The site on this target, a MoaD family protein from Eggerthellaceae, mixes acidic side chains with small hydrophobic patches across loops and helices. A binder must cover the hydrophobic parts while finding partners for any carboxylates that it shields from water. All structures and outcomes described here reflect a prediction model's view of the interface, and none was measured in a laboratory.

Target sequence: MLVKFFATYRQIAGCKSCDVPAPQDVLALMEELSKRWPEFRNLILNEDGTDKGDDVIIMVNGRHIEHLEGVATPLTEQDYVAVTPLVAGG

Starting nanobody sequence: QVQLVESGGGLVRTGGSLRLSCAASGSIRRADYMKWYRQAPGLQREWIATIRFRGPVRYASSVEGRFTGSRENEETVYLYLNNLEPEDTAVYYCEVTKYSHSDSYWGQGTQVTVSS

Predicted complex (target, then binder):
Amino acid sequence: MLVKFFATYRQIAGCKSCDVPAPQDVLALMEELSKRWPEFRNLILNEDGTDKGDDVIIMVNGRHIEHLEGVATPLTEQDYVAVTPLVAGG
Amino acid sequence: QVQLVESGGGLVRTGGSLRLSCAASGSIRRADYMKWYRQAPGLQREWIATIRFRGPVRYASSVEGRFTGSRENEETVYLYLNNLEPEDTAVYYCEVTKYSHSDSYWGQGTQVTVSS
């Protein structure tokens, strides 16, 4: 599954895009990204394992997950995921 | 709106076990988080577990390995308390955090008392 990173997330990942085996859903993707790049953990997830909703924008096939099933949005190997920081205020 | 009812608390000896239940009613989605907290007298409420609809349960380090959470469906979660110690004495609360943290709903709690 193709994951595209934007803005400062490109520096954390060291790439503009990478291939990640499709996890069960978006929350599982956030956990896998945090395992592969520990710096993501505190940027996209809370200590209790909940998402940092307003701090990260996740798009699946060009649609923001708020218009899908949120972090429970299922993923497949054919999906196209974009991950970008929310640039509110800056 | 979400309403939550906890049950299964009680008095147990050190080393004992209990199963807590939380039943939700109202608008709950798969993206919503069901969590367990506890509050001992005079202390702040402590997060102990997050149970999402699918995937592994996230635990606080203080309870990891002794407590097991599970989710039967969108509306029902359990917390299995094993190897209980007097320090586990608290009111245990179920909480729902709506996706993107828009709203938080709490139950009234269930008392767990662990005697030595």

Residues are numbered sequentially along each chain, not by an antibody scheme. Edits always refer to the binder, and target residues are marked as such. Each mutant was made from the best design so far, initially the starting nanobody, and compared with it.

## Mutant 1: F53H/Y99F/S100I

In CDR3, Y99 packed against target D51, I65, E66, G70 and V71, while S100 grazed target D51. F53 in CDR2 had no lasting contact. Within the binder, F53H/Y99F/S100I decreased predicted affinity for the target. F99 kept only target G70, I100 brushed target E66, and H53 stayed unengaged. The tyrosine hydroxyl may have helped seat the ring on this partly polar surface.

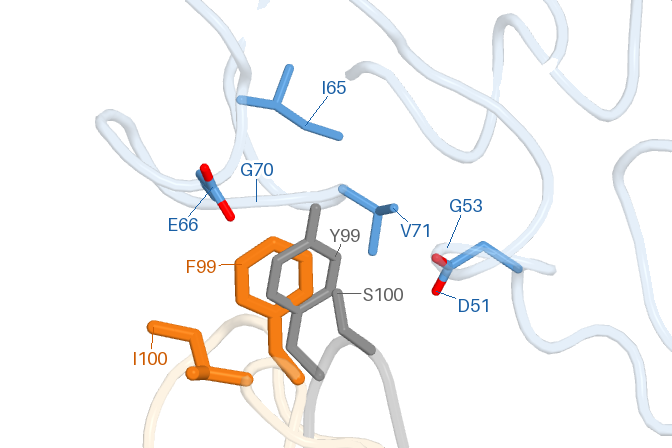
Y99F/S100I near target D51, I65, E66, G70 and V71, with old side chains gray, new ones orange and target residues blue. Dashes in these pictures mark polar contacts in a single prediction; the discussion ignores those that don't recur across predictions.

## Mutant 2: K35A/R54Y

K35 in CDR1 formed a salt bridge with target D48, and R54 in CDR2 lightly touched target Q24. With the starting design as the baseline, K35A/R54Y lowered predicted affinity sharply. Y54 packed against target Q24 and D25, but A35 reached nothing. Removing positive charges opposite an acidic surface, especially the partner of target D48, probably outweighed the added packing.

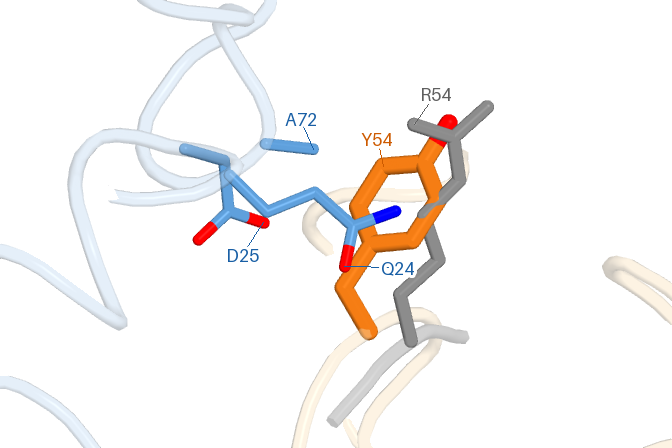
R54Y beside target Q24, D25 and A72.

## Mutant 3: R29Y/R52I/G55A

R52 in CDR2 lay against target L27 and paired with target E31. G55 grazed target Q24, and R29 in CDR1 was free. R29Y/R52I/G55A greatly weakened the modelled interaction. I52 covered target L27, V71 and A72 without the salt bridge, A55 made only glancing contact, and Y29 made none. Binder Y33 moved from target L27 to V71, while binder Y99 lost target D51 and V71, suggesting that the new packing came at the expense of existing contacts.

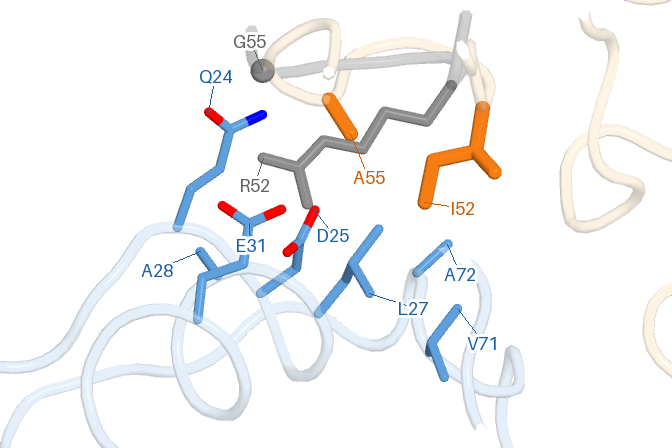
R52I/G55A near target Q24, L27, E31, V71 and A72.

## Mutant 4: A31N/K35Y

A31 in CDR1 skimmed target residues E69 to A72, and K35 paired with target D48. A31N/K35Y caused a large decrease in predicted affinity. The mutant could not be placed reliably, so its contacts were unknown. Like alanine, tyrosine cannot supply the lysine's charge, which may explain the shared outcome.

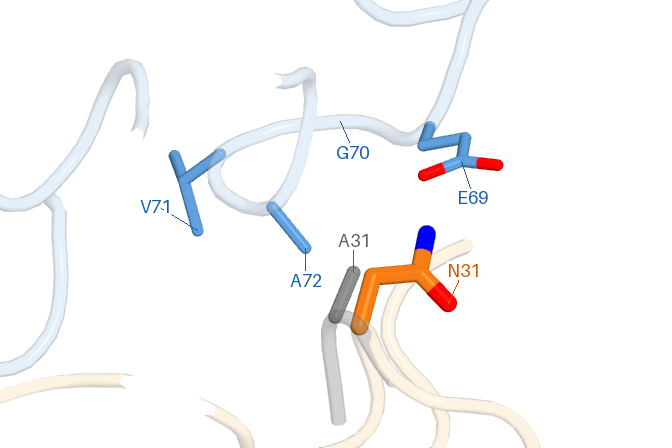
A31N beside target E69, G70, V71 and A72.

## Mutant 5: A31N/Y99N

A31 and Y99 both bordered target G70 and V71, the alanine loosely and the tyrosine closely. Relative to the starting design, A31N/Y99N lowered computed affinity. N31 only brushed target A72, and N99 hydrogen-bonded to the backbone of target E69. Although binder H101 added contacts with target D51, these polar gains apparently did not replace the tyrosine's broad packing.

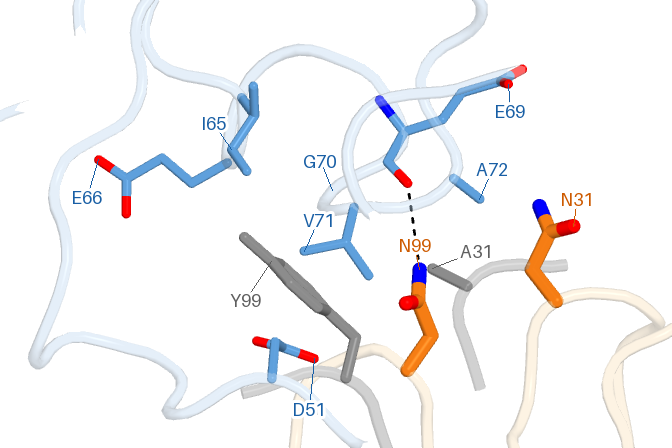
A31N/Y99N near target D51, I65 and E69 to A72.

## Mutant 6: Y33R/R58Q

Y33 in CDR1 packed against target L27, T50 and D51 and hydrogen-bonded to the side chain and backbone of that aspartate. R58 in CDR2 bonded to the backbone of target E47, close to the like charge of target R41. Y33R/R58Q was predicted to weaken the interaction severely. No dependable binding geometry emerged. Any relief of repulsion was probably outweighed by losing the tyrosine, the backbone bond or both.

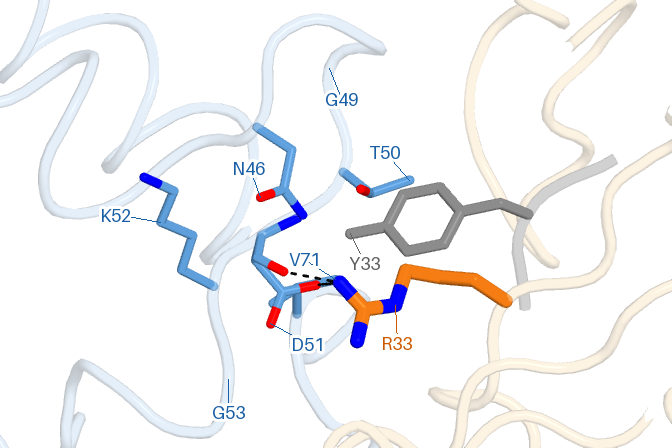
Y33R near target G49, T50, D51 and V71.

## Mutant 7: R52D/F53H/Y99F

R52 contacted target L27 and E31, F53 had no stable partner, and Y99 spanned the patch around target G70. Together, R52D/F53H/Y99F decreased predicted affinity. D52 brought a negative charge near target E31, although binder R54 took over that salt bridge. H53 hydrogen-bonded to target D25 and packed against target L27, V71 and A72. F99 again retained only target G70, so either its reduced packing or the charge repulsion could have offset these gains.

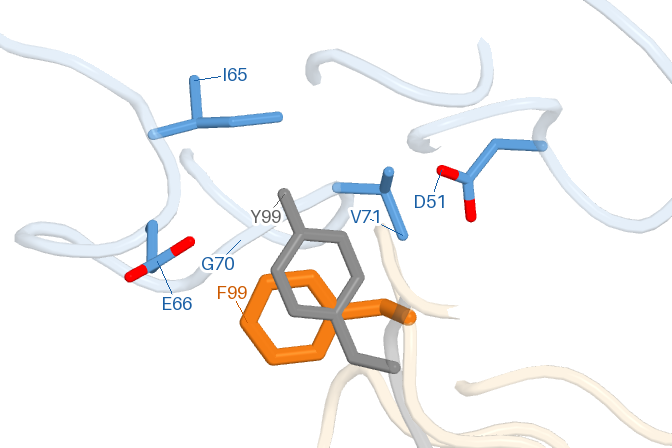
Y99F near target D51, I65, E66, G70 and V71.

## Mutant 8: R30L/Y33H/R52W

R30 in CDR1 grazed target E69 and A72. Y33 bonded to target D51, and R52 paired with target E31. Against the starting design, R30L/Y33H/R52W lowered expected affinity by a wide margin. The modelled placement was too uncertain to assign contacts. Removing the arginines reduced charge complementarity, and histidine may have been too short to reproduce the tyrosine's hydrogen bonds.

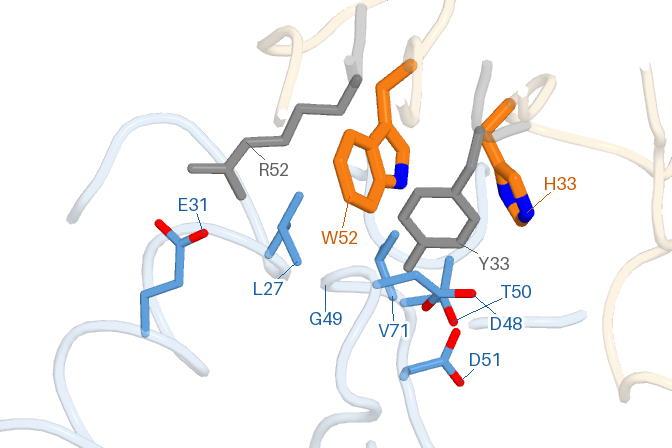
Y33H/R52W near target L27, E31, T50 and D51.

## Mutant 9: R29K/A31S/G55F

These positions had little contact: R29 had none, A31 skimmed the stretch around target G70, and G55 brushed target Q24. R29K/A31S/G55F weakened the predicted interaction. F55 packed onto target L27, A28 and E31, while S31 only grazed target A72 and K29 stayed free. Binder Y99 lost target D51 and V71, so accommodating the new ring may have disturbed the fit elsewhere.

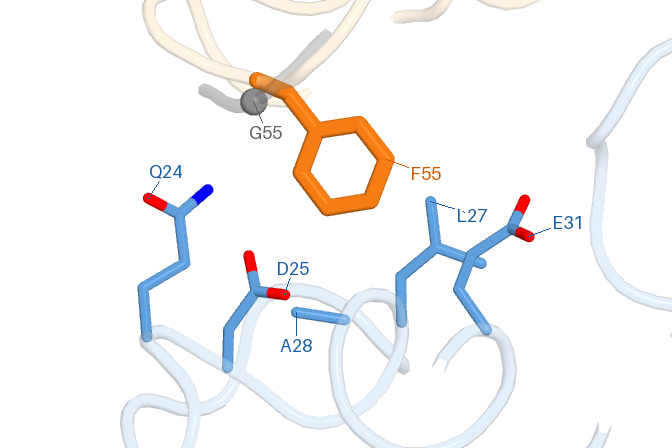
G55F beside target Q24, L27, A28 and E31.

## Mutant 10: S100I/S102R

In CDR3, S100 made slight contact with target D51, and S102 made none that persisted. Within the binder, S100I/S102R increased predicted affinity, and this mutant became the best design so far. R102 formed a salt bridge with target D51, whereas I100 had no stable contact. The new charge pair was the likeliest cause, though the edits were not separated. In this design, binder R52 paired with target D25, and binder H101 no longer held target N46, T50 or D51.

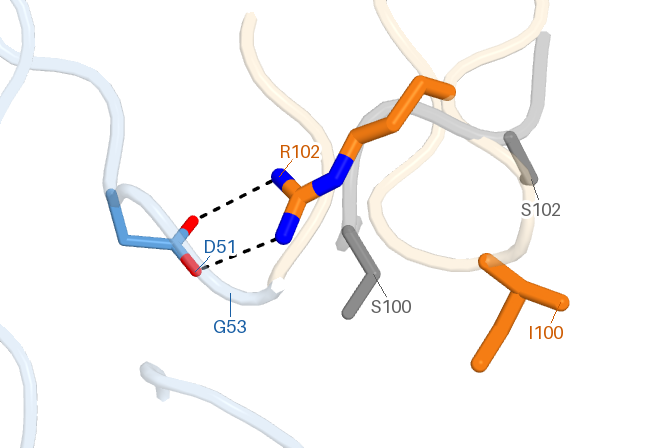
S100I/S102R near target D51 and G53.

## Mutant 11: R30K/Y33L/T50Y

Binder T50 in CDR2 hydrogen-bonded to the backbone of target D48, Y33 held target D51, and R30 grazed target E69 and A72. With mutant 10 as the baseline, R30K/Y33L/T50Y lowered predicted affinity steeply. The binder shifted: Y50 contacted target D48 and T50, K30 packed against target E69, and L33 merely brushed target T50. Binder K35 and framework W47 both lost target D48. New contacts around target E66 and E69 apparently could not compensate for this disruption.

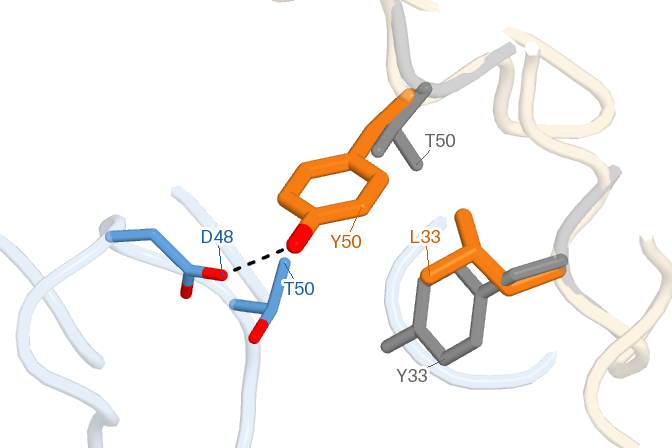
Y33L/T50Y near target D48 and T50, with the earlier binder superimposed on the mutant's pose.

## Mutant 12: A31R/T50Q/R52L

A31 lay loosely beside target E69, binder T50 bonded to the backbone of target D48, and R52 contacted target D25 and L27. A31R/T50Q/R52L weakened the computed interaction. R31 packed against target E69 without a salt bridge, Q50 bonded to the backbone of target G49 instead, and L52 covered target L27, V71 and A72. As with I52, binder Y33 lost target L27 and binder Y99 lost target D51, again suggesting an unfavorable exchange of contacts.

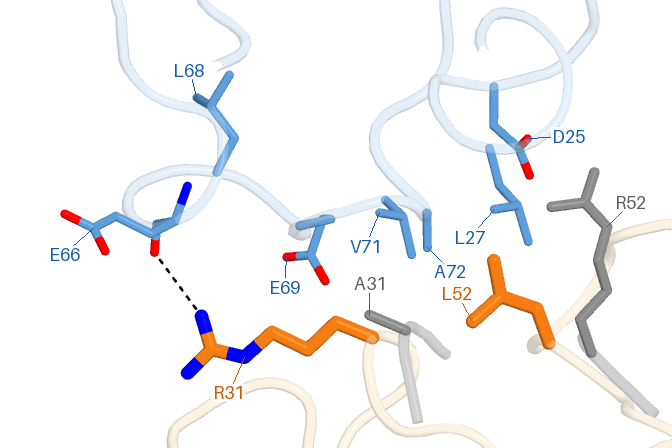
A31R/R52L near target D25, L27, E69, V71 and A72.

## Mutant 13: R29E/Y33W/R52Y

R29 had no partner, Y33 hydrogen-bonded to target D51, and R52 paired with target D25. R29E/Y33W/R52Y decreased modelled affinity. Y52 bonded to target D25 and the backbone of target V71 and A72, while E29 remained free. W33 packed broadly but made no hydrogen bond to target D51. That loss, along with a more negative binder, probably outweighed the gains.

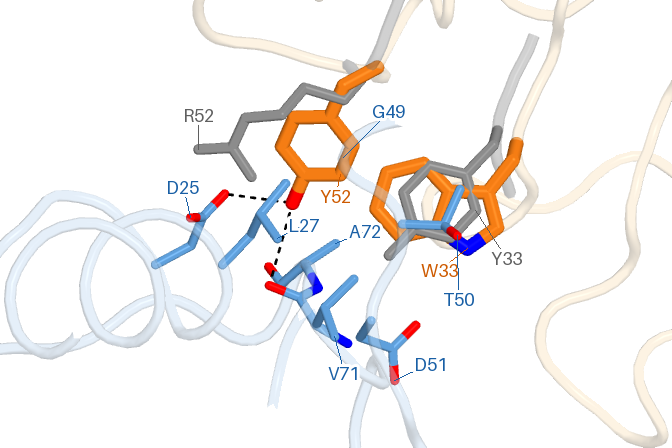
Y33W/R52Y near target D25, L27, D51, V71 and A72.

## Mutant 14: T50I/Y99F

Binder T50 bonded to the backbone of target D48, and Y99 rested on target D51, G70 and V71. Compared with mutant 10, T50I/Y99F lowered predicted affinity greatly, despite a new salt bridge between binder R30 and target E69. I50 packed against target D48 and T50 without a hydrogen bond, and F99 lay on target I65, E66 and G70. Each edit removed a hydroxyl, which plausibly suited these polar surroundings poorly.

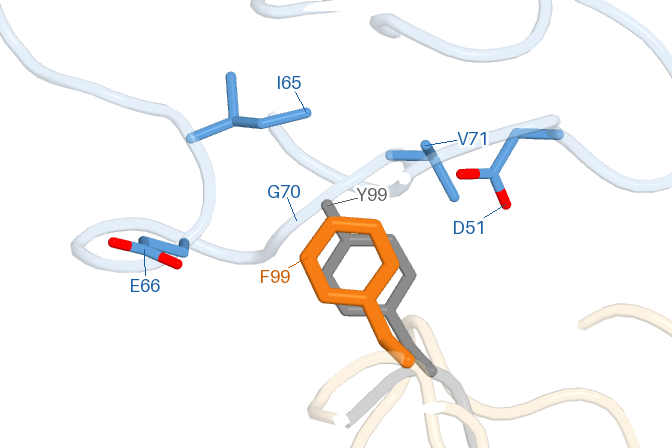
Y99F among target D51, I65, E66, G70 and V71.

## Mutant 15: T50S/R52Y/F53L

Binder T50 held the backbone of target D48, R52 contacted target D25 and L27, and F53 was unengaged. T50S/R52Y/F53L greatly weakened the predicted interaction. S50 kept the hydrogen bond, Y52 packed on target L27 and bonded to the backbone of target V71 and A72, and L53 remained free. Position 52 lost its salt bridge, but binder R30 gained one with target E69. The contacts did not explain so large a decline.

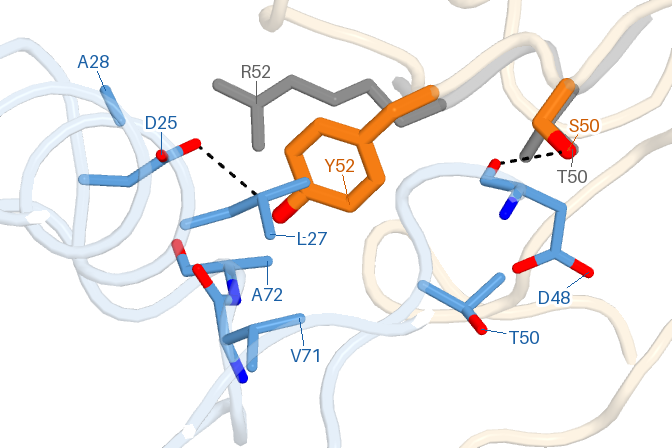
T50S/R52Y near target D25, L27, D48, V71 and A72.

## Mutant 16: R52D/F53H/H101G

R52 paired with target D25 and packed against target L27, while neither F53 nor H101 had a lasting contact. R52D/F53H/H101G increased predicted affinity over mutant 10, and the edits were kept. D52 sat near the like charge of target D25, but H53 hydrogen-bonded to that aspartate and packed against target A72. Binder R54 gained a salt bridge with target D25 and packing on target A28, and binder R30 paired with target E69. G101 touched nothing stably.

Rearranged CDR2 contacts may have outweighed the repulsion. However, R52D/F53H had also appeared in mutant 7, with Y99F and without S100I/S102R or H101G, so any benefit probably depended on context.

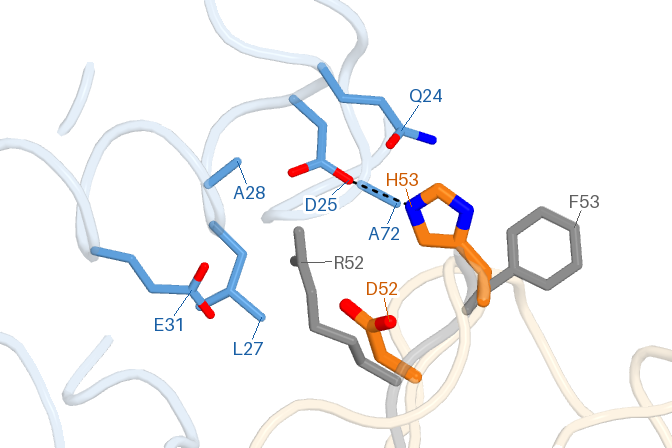
R52D/F53H near target Q24, D25, L27, A28, E31 and A72.

## The resulting design and the target's preferences

Mutant 16 was the best design overall. It carried R52D/F53H/S100I/H101G/S102R, had a confidently modelled interface, and was predicted to bind more strongly than the starting nanobody.

Final sequence: QVQLVESGGGLVRTGGSLRLSCAASGSIRRADYMKWYRQAPGLQREWIATIDHRGPVRYASSVEGRFTGSRENEETVYLYLNNLEPEDTAVYYCEVTKYIGRDSYWGQGTQVTVSS

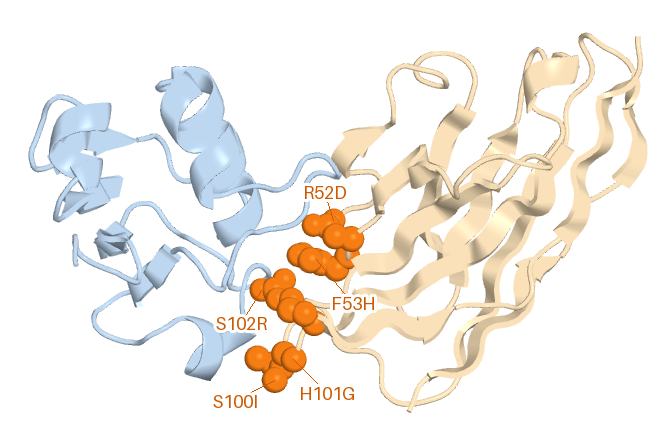
The whole final complex, with the target pale blue, the binder pale orange and side chains that differ from the start as orange spheres.

Because every mutant combined edits, preferences at individual positions remained inferences. The predictions favored keeping binder Y33 for packing and hydrogen bonding at target D51, and Y99 for covering target G70 and V71. At target D48, they favored a positive K35 and the small hydroxyl-bearing T50, with W47 packed alongside. Every mutant that replaced Y33, K35, T50 or Y99 fared worse.

Around this core, the predictions favored well-placed arginines: binder R102 at target D51, R54 at target D25 and E31, and R30 at target E69. Binder H53 added a polar ring beside target D25 and A72. Position 52 did not need a positive charge in the final design, where R54 paired with the nearby acids, but mutants with aliphatic or aromatic residues there all declined. Above all, the predictions argued against trading hydroxyls and charge partners at the core for additional hydrophobic packing.